# Substitutions in a minibinder against a bacterial NYN domain protein

The target is an NYN domain-containing protein from the bacterial candidate phyla, and the sequence used here may represent one domain of it. Its binding site is a largely helical surface that mixes nonpolar, polar and charged side chains.

Target sequence: MNAPAPKNIAYIDGANLHKSISALGWKLDYRVFRRWLEQKYGVEAVYIFIGLIPAQRSLYLRLQEYGYVLVYKEVTYDGEGRVKGNCDADLVLKVTQDYYEGRIAQAILVASDGDYSSLVAFLKEKRVFRTLLSPSNNCSFLLRKLNIPIVYLNMLRGKLEKKNP

Starting binder sequence: QRLRSRSGRRISRVLERVLIDFARRVLLRRVRRAAGSSSSSSRRGSARIEAALERLRRRAPNMTLDQFLRALRRLFRQV

Computed backbone of the complex, before any changes:
Amino acid sequence: MNAPAPKNIAYIDGANLHKSISALGWKLDYRVFRRWLEQKYGVEAVYIFIGLIPAQRSLYLRLQEYGYVLVYKEVTYDGEGRVKGNCDADLVLKVTQDYYEGRIAQAILVASDGDYSSLVAFLKEKRVFRTLLSPSNNCSFLLRKLNIPIVYLNMLRGKLEKKNP
Amino acid sequence: QRLRSRSGRRISRVLERVLIDFARRVLLRRVRRAAGSSSSSSRRGSARIEAALERLRRRAPNMTLDQFLRALRRLFRQV
Repeated sequence: MNAPAPKNIAYIDGANLHKSISALGWKLDYRVFRRWLEQKYGVEAVYIFIGLIPAQRSLYLRLQEYGYVLVYKEVTYDGEGRVKGNCDADLVLKVTQDYYEGRIAQAILVASDGDYSSLVAFLKEKRVFRTLLSPSNNCSFLLRKLNIPIVYLNMLRGKLEKKNP
Repeated sequence: QRLRSRSGRRISRVLERVLIDFARRVLLRRVRRAAGSSSSSSRRGSARIEAALERLRRRAPNMTLDQFLRALRRLFRQV
């Protein structure tokens, strides 16, 4: 029995992506983004880490249709009753598992948070890290100092923006 | 390994440290945010997290990868 061949995999911090692009004043076309990831980086699997919010069911169905694999996190609520979008642990654990199982040829991380810096440094050292796609223009210094390729999604607005209502 | 079981692998020391450091950073920040201005609540929560991570670190050599990742996931759920 042969182990499956490793593949290029994208891991998306969904809350960071949504929040940062919204703050920049535009809306990401998730169908186009999924296709662009495949075309640009040869990505064969895309995991998006999101909090499970029942009111967002139609969004989740569309993301699955577009070819995202949704990794749901049990939601928690702050003292105001708001959902605490905190899927960063699930992302790190999934990347770790995929690494140990030999599934990663090249990893693409869609995130801006410096909490990922040690994991990214590890993946770079193991030569399985391809690029960071930063949703925020304010990418953490801890990530920037790693001497890795970083692409800011705002610079791709023309390609990735949802074009119509 | 004679078996190709993913659950039977040990975690490497380097990656164990990466994951423990990640968990420490994130969990301590969550505890501090949850404590607000209460320094005693923050200190108690931080001490609990540090102790849990130290217990996990001590047990890691005797854990499979799956056991380690499940233990870490439980810590994240608690905070």

The 79-residue binder meets this site with its first and third helices and its N-terminal loop. All structures are predictions, and the effects of substitutions come from comparing modelled interfaces, not from experiment. Each variant is built on and judged against the baseline, the best design up to that point.

## L15→E and R29→Y

In the binder's first helix, L15 rests against target T96, Y100 and F122, while R29 forms a salt bridge with target D115. Substituting glutamate and tyrosine, respectively, is predicted to weaken binding greatly, and the starting design remains the baseline. The variant cannot be placed reliably on the target. A charge in a nonpolar patch and the loss of an ion pair are both plausible causes.

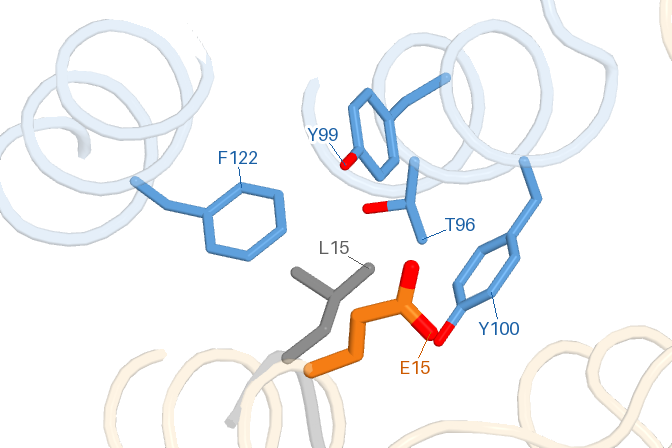
L15→E laid onto the earlier pose, with the old side chain gray, the new one orange, and target T96, Y99, Y100 and F122 blue. Throughout, dashed lines are the polar contacts of just the one model drawn; the discussion ignores those that don't recur across predictions.

## V14→P and V18→M

Both valines lie early in the first helix, V14 against target F122 and V18 against target S118 and L119. Their joint replacement is computed to be favorable, and this variant becomes the baseline. M18 keeps the valine's partners and adds F122, whereas P14 only grazes target F122 and K126. Binder R25 gains packing on target D115, although S12 loses its hydrogen bonds to target Y100 and L72 leaves target L93. Methionine may fill the nonpolar surface better, and proline may suit the start of the helix, but their contributions cannot be separated.

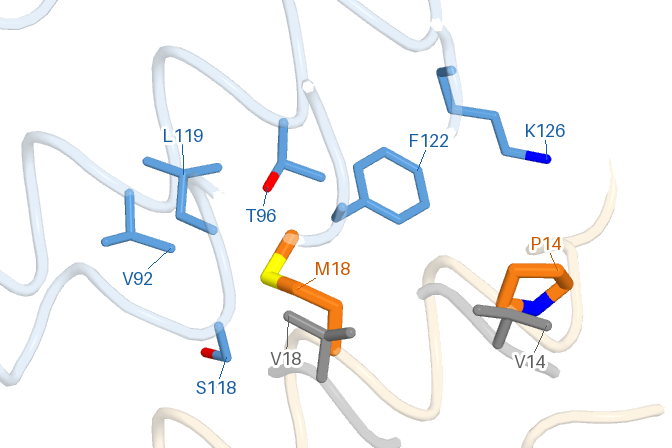
V18→M and V14→P beside target S118, L119, F122 and K126.

## P14→L and L19→M

This variant replaces the lightly touching P14 and the first-helix L19, which contacts target T96. It is predicted to destabilize the complex severely and is discarded. Yet L14 reaches target F122 and E125, and M19 spreads across target V92, L93 and T96. This added packing does not explain the result, though binder R30 also comes close to the like-charged target K73.

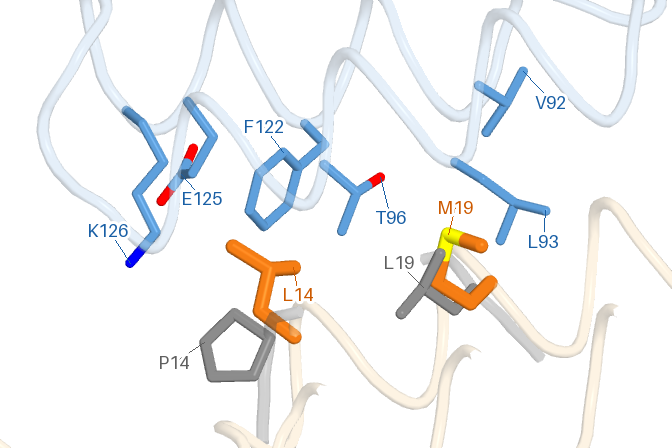
L19→M and P14→L with target V92, L93, T96, F122 and E125.

## M18→S and D21→Q

Binder M18 covers target S118, L119 and F122, while D21, one turn along, skims S118. With serine and glutamine in their places, binding is predicted to weaken, so the baseline stands. S18 hydrogen-bonds with S118 and Q21 lies against it, but position 18 no longer reaches L119 or F122. The polar contacts probably fail to repay the lost hydrophobic packing.

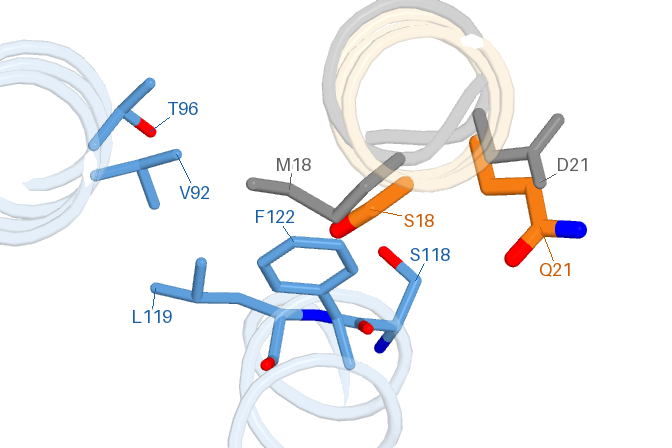
M18→S and D21→Q near target S118, L119 and F122.

## S12→P and D21→A

In the baseline, loop residue S12 has no persistent partner, and D21 makes only glancing contact with target S118. This pair of substitutions is predicted to stabilize the complex, and both are carried forward. P12 sits against target Y100, while A21 remains marginal. Proline may stiffen the loop and offer the aromatic ring a nonpolar face, and alanine favors a helix more than aspartate does; either could account for the gain.

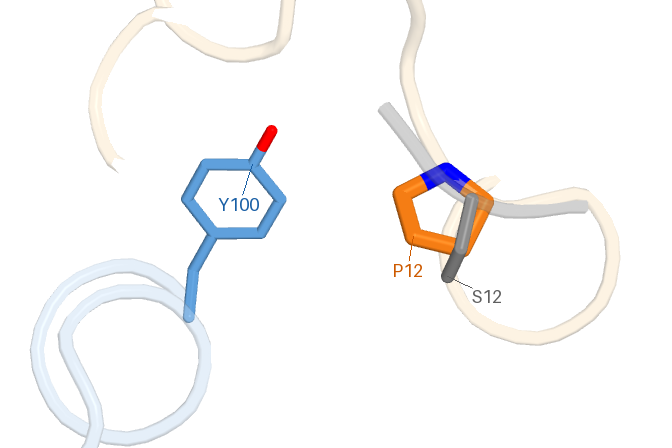
S12→P next to target Y100.

## R6→A and R25→N

Loop residue R6 contacts target E101. In the first helix, R25 lies along target G114 and D115 and forms a salt bridge with the latter. Replacing both arginines is computed to be unfavorable, and neither change is kept. A6 still touches E101 and adds packing and a backbone hydrogen bond to target Y100, but N25 hardly reaches D115. A backbone hydrogen bond that the baseline makes from M18 to target S118 also disappears. The missing salt bridge is a likely cause.

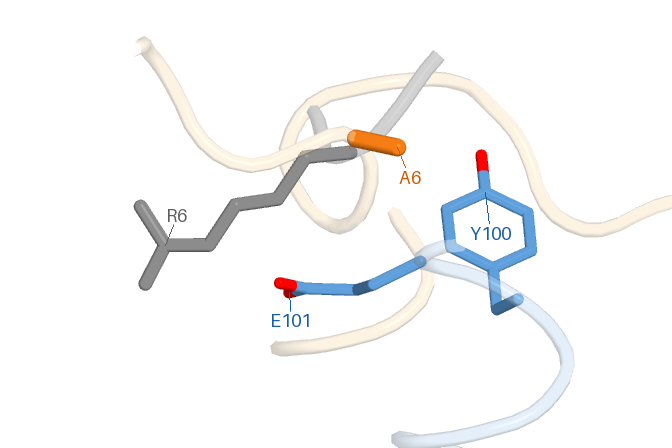
R6→A with target Y100 and E101.

## L3→M and D66→S

Binder L3 has no lasting contact from its place in the N-terminal loop, and D66 in the third helix just brushes target Q97. Predicted binding is essentially unchanged by the substitutions, and the baseline is retained. Neither new residue engages the target, which suggests that both positions are peripheral.

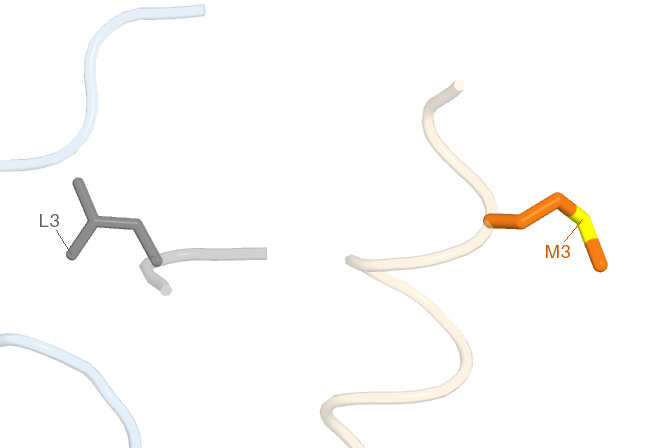
L3→M, with the old binder laid onto the new pose and no target residue near enough to draw.

## R25→A and L69→Y

Here alanine replaces R25, the partner of target G114 and D115, and tyrosine replaces L69, which meets target Q97 from the third helix. The combination is computed to be strongly unfavorable and is set aside. Y69 hydrogen-bonds to target T96 and the backbone of Q97, but A25 scarcely touches D115. Binder M18 loses its hydrogen bond to target S118, and L19 its contact with T96. Crowding by the bulky ring may compound the loss of the salt bridge.

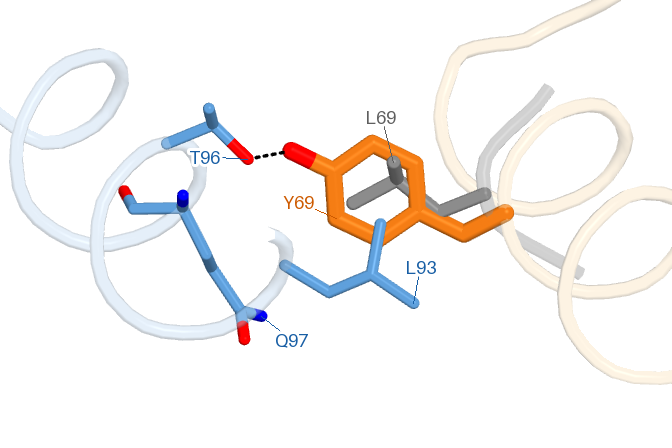
L69→Y among target L93, T96 and Q97.

## S41→A and R77→E

Neither S41 in the binder's second helix nor R77 in its third makes a sustained target contact. Changing them is computed to be neutral, leaving the baseline in place. A41 and E77 also stay clear of the target, presumably the reason that even a charge reversal matters little.

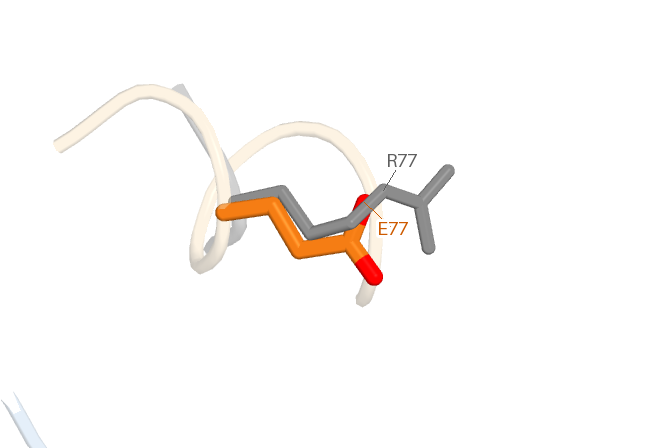
R77→E, with no target residue close enough to show.

## R33→K and L69→I

These conservative substitutions affect R33, a first-helix residue without a regular partner, and L69, which adjoins target Q97. The complex is predicted to be about as stable as before, and the variant is not adopted. K33 remains free, while I69 keeps Q97 and adds target L93, apparently to little advantage.

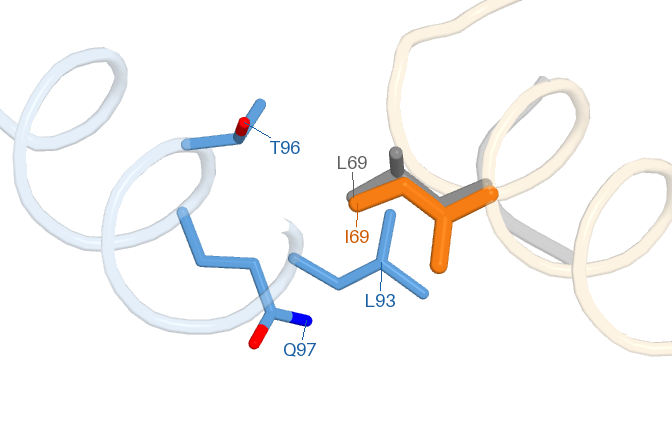
L69→I beside target L93, T96 and Q97.

## M18→R and L69→M

Arginine takes the place of M18 over target S118, L119 and F122, and methionine that of L69 beside target Q97. Together they are predicted to weaken binding sharply, so both are dropped. R18 retains F122 and forms a salt bridge with target E125, but leaves S118 and L119; M69 shifts to target L93 and T96. Binder R25 and V26 also lose their packing against target G114 and D115, respectively. The new ion pair seems a poor exchange for methionine's fit, although M69 may share responsibility.

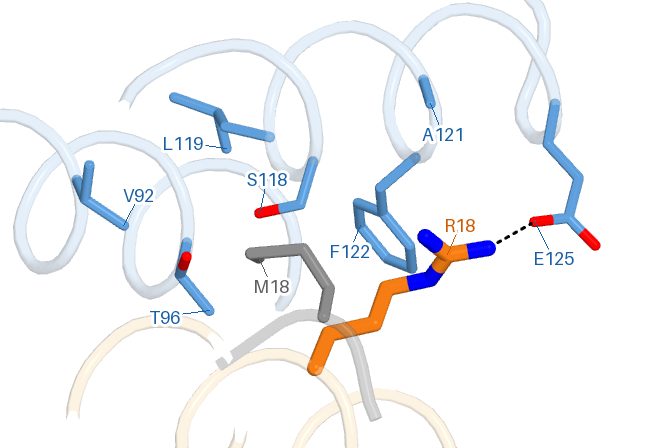
M18→R with target S118, L119, F122 and E125.

## L19→A and L69→V

Two binder leucines are shortened, L19 at target T96 and L69 at target Q97. The computed effect is negligible, and the baseline is unchanged. A19 keeps only a faint contact with T96, while V69 meets target L93 and Q97. Either the bulk of L19 is dispensable, or new contacts from binder R9 to target Y100 and from P14 to target K126 compensate.

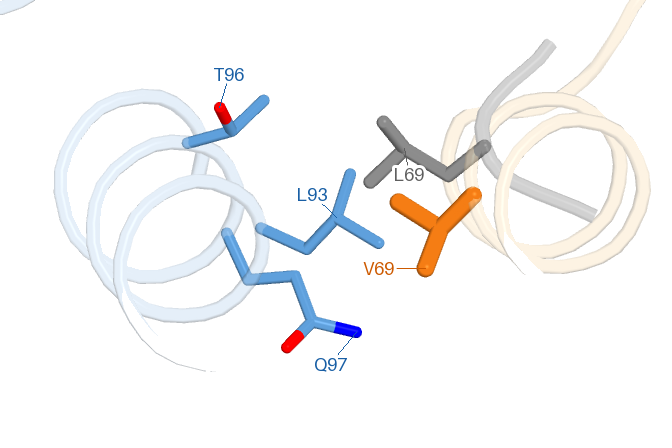
L69→V facing target L93, T96 and Q97.

## M18→K and R25→I

This variant alters both M18, on target S118, L119 and F122, and R25, on target G114 and D115. It is predicted to destabilize the complex markedly and is not retained. Like arginine before it, K18 touches F122 and pairs with target E125 while giving up S118 and L119. I25 has no stable partner, and binder V26 loses D115. Disruption at two points along the same helix probably explains the size of the effect.

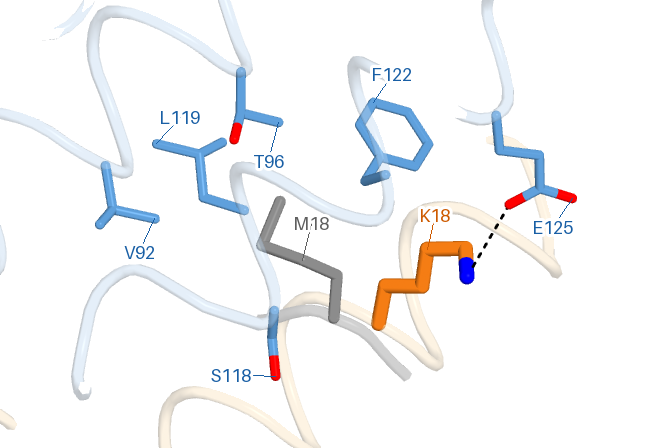
M18→K near target S118, L119, F122 and E125.

## R30→K and F76→R

First-helix R30 lightly touches the target loop residues K84 and N86, and third-helix F76 rests on target A89. Their substitution is computed to be unfavorable, and the baseline holds. K30 makes no consistent contact, whereas R76 still meets A89. A charged side chain may cover alanine's methyl group less suitably than a phenyl ring, though a cost from K30 cannot be excluded.

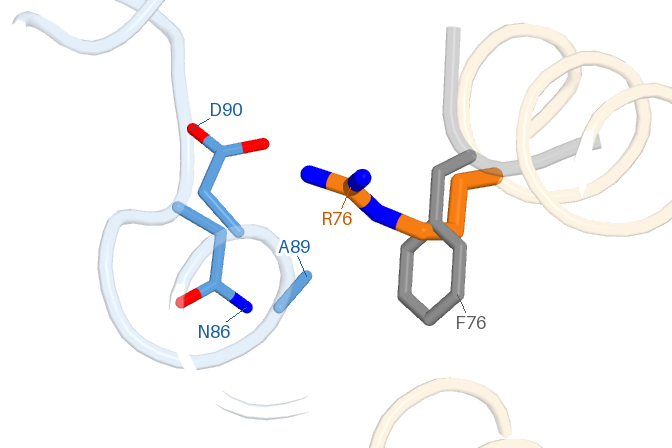
F76→R with target N86, A89 and D90.

## R6→D and V79→I

Binder R6 lies against target E101, and the terminal V79 has no settled contact. Aspartate and isoleucine at these positions leave predicted binding much the same and are not carried forward. Neither engages the target, so the contact with E101 appears expendable. This points to R25→N as the costlier half of its earlier pairing with R6→A.

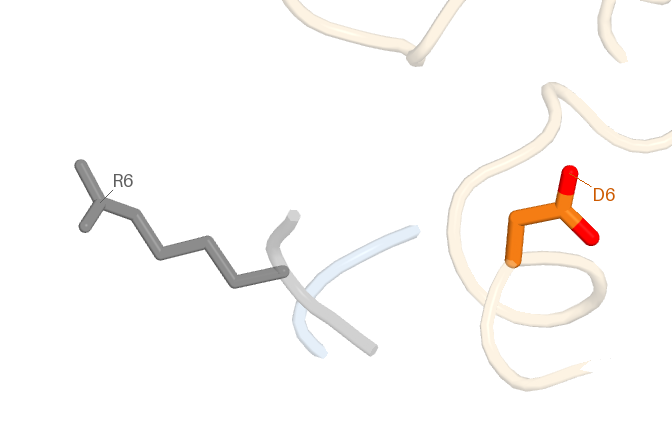
R6→D, with the old binder laid onto the new pose and no target residue within drawing range.

## L69→V and R73→K

In the binder's third helix, L69 contacts target Q97 and R73 contacts target L93. This pair of substitutions is computed to make no appreciable difference, so the baseline continues. Both new residues lie against L93, and binder M18 additionally reaches target V92. Position 69 again seems tolerant of a branched aliphatic replacement.

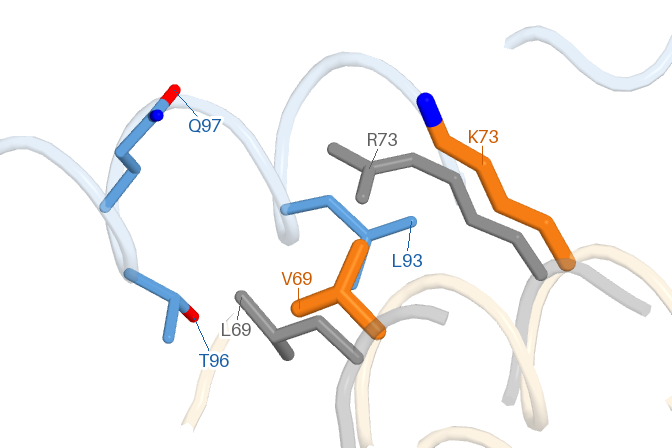
L69→V and R73→K beside target L93, T96 and Q97.

## R2→L and R6→V

Nonpolar residues replace two loop arginines, the unpartnered R2 and R6 at target E101. The predicted stability of the complex is about the same, and the substitutions are not kept. Neither L2 nor V6 holds a target contact, while binder R9 settles against target Y100. The charges at this end of the loop appear to contribute little.

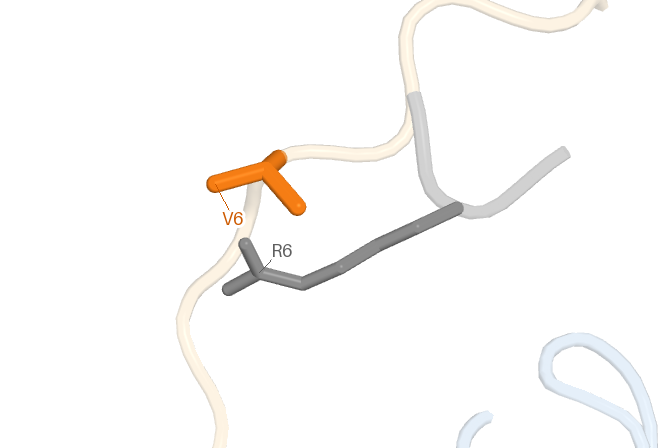
R6→V, with the old binder laid onto the new pose and no target residue close enough to appear.

## R25→E and D66→I

Binder R25, salt-bridged to target D115, has its charge reversed, while D66, at the edge of target Q97, becomes isoleucine. The variant is computed to be highly unfavorable and does not replace the baseline. E25 puts a negative charge near D115, I66 has no steady partner, and M18 loses its hydrogen bond to target S118. New hydrogen bonds from binder S5 and S7 to target E101 do not compensate. Since serine is tolerated at position 66, the exchange of attraction for repulsion at position 25 is the likelier cause.

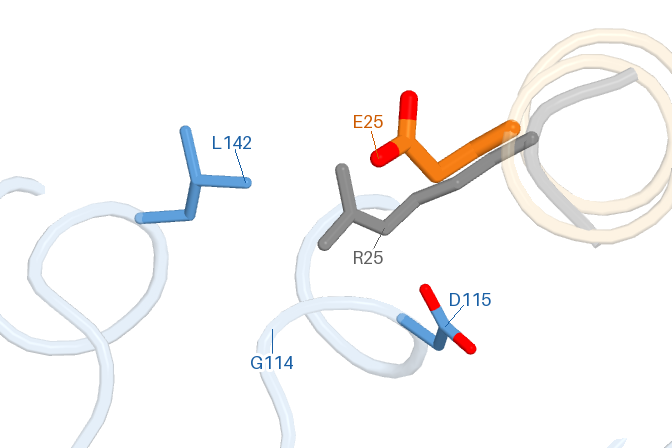
R25→E with target G114, D115 and L142.

## The design with S12→P, V14→P, V18→M and D21→A

The best design overall carries these four substitutions. Together they are predicted to strengthen binding relative to the start, and the interface is modelled with confidence.

Final binder sequence: QRLRSRSGRRIPRPLERMLIAFARRVLLRRVRRAAGSSSSSSRRGSARIEAALERLRRRAPNMTLDQFLRALRRLFRQV

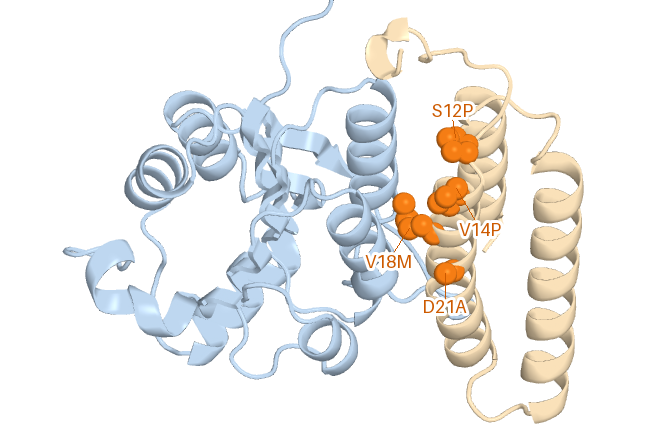
The whole final complex, with the target pale blue, the binder pale orange and side chains that differ from the start as orange spheres.

The predictions favor a binder whose first helix presents a nonpolar face: L15 against target T96, Y100 and F122, M18 across target S118, L119 and F122, and F22, which is never varied, against target A89, V92 and D115. Beside that face, they favor positive charge from R25 and R29 toward target D115. Prolines at binder positions 12 and 14 and alanine at 21 accompany the gains. On the third helix, leucine, isoleucine or valine serves at position 69, and phenylalanine appears preferable to arginine at 76, over target A89. Binder positions 2, 3, 6, 33, 41, 77 and 79 tolerate change.

Because every variant carries two substitutions, individual preferences remain inferences. The most consistent are to avoid a charged or small polar residue at position 18 and to keep arginine at 25. Single variants also caution against glutamate at 15 with tyrosine at 29, and leucine at 14 with methionine at 19. Additional contacts alone do not ensure stronger predicted binding, least of all when they come at the expense of the nonpolar packing or the pairing with target D115.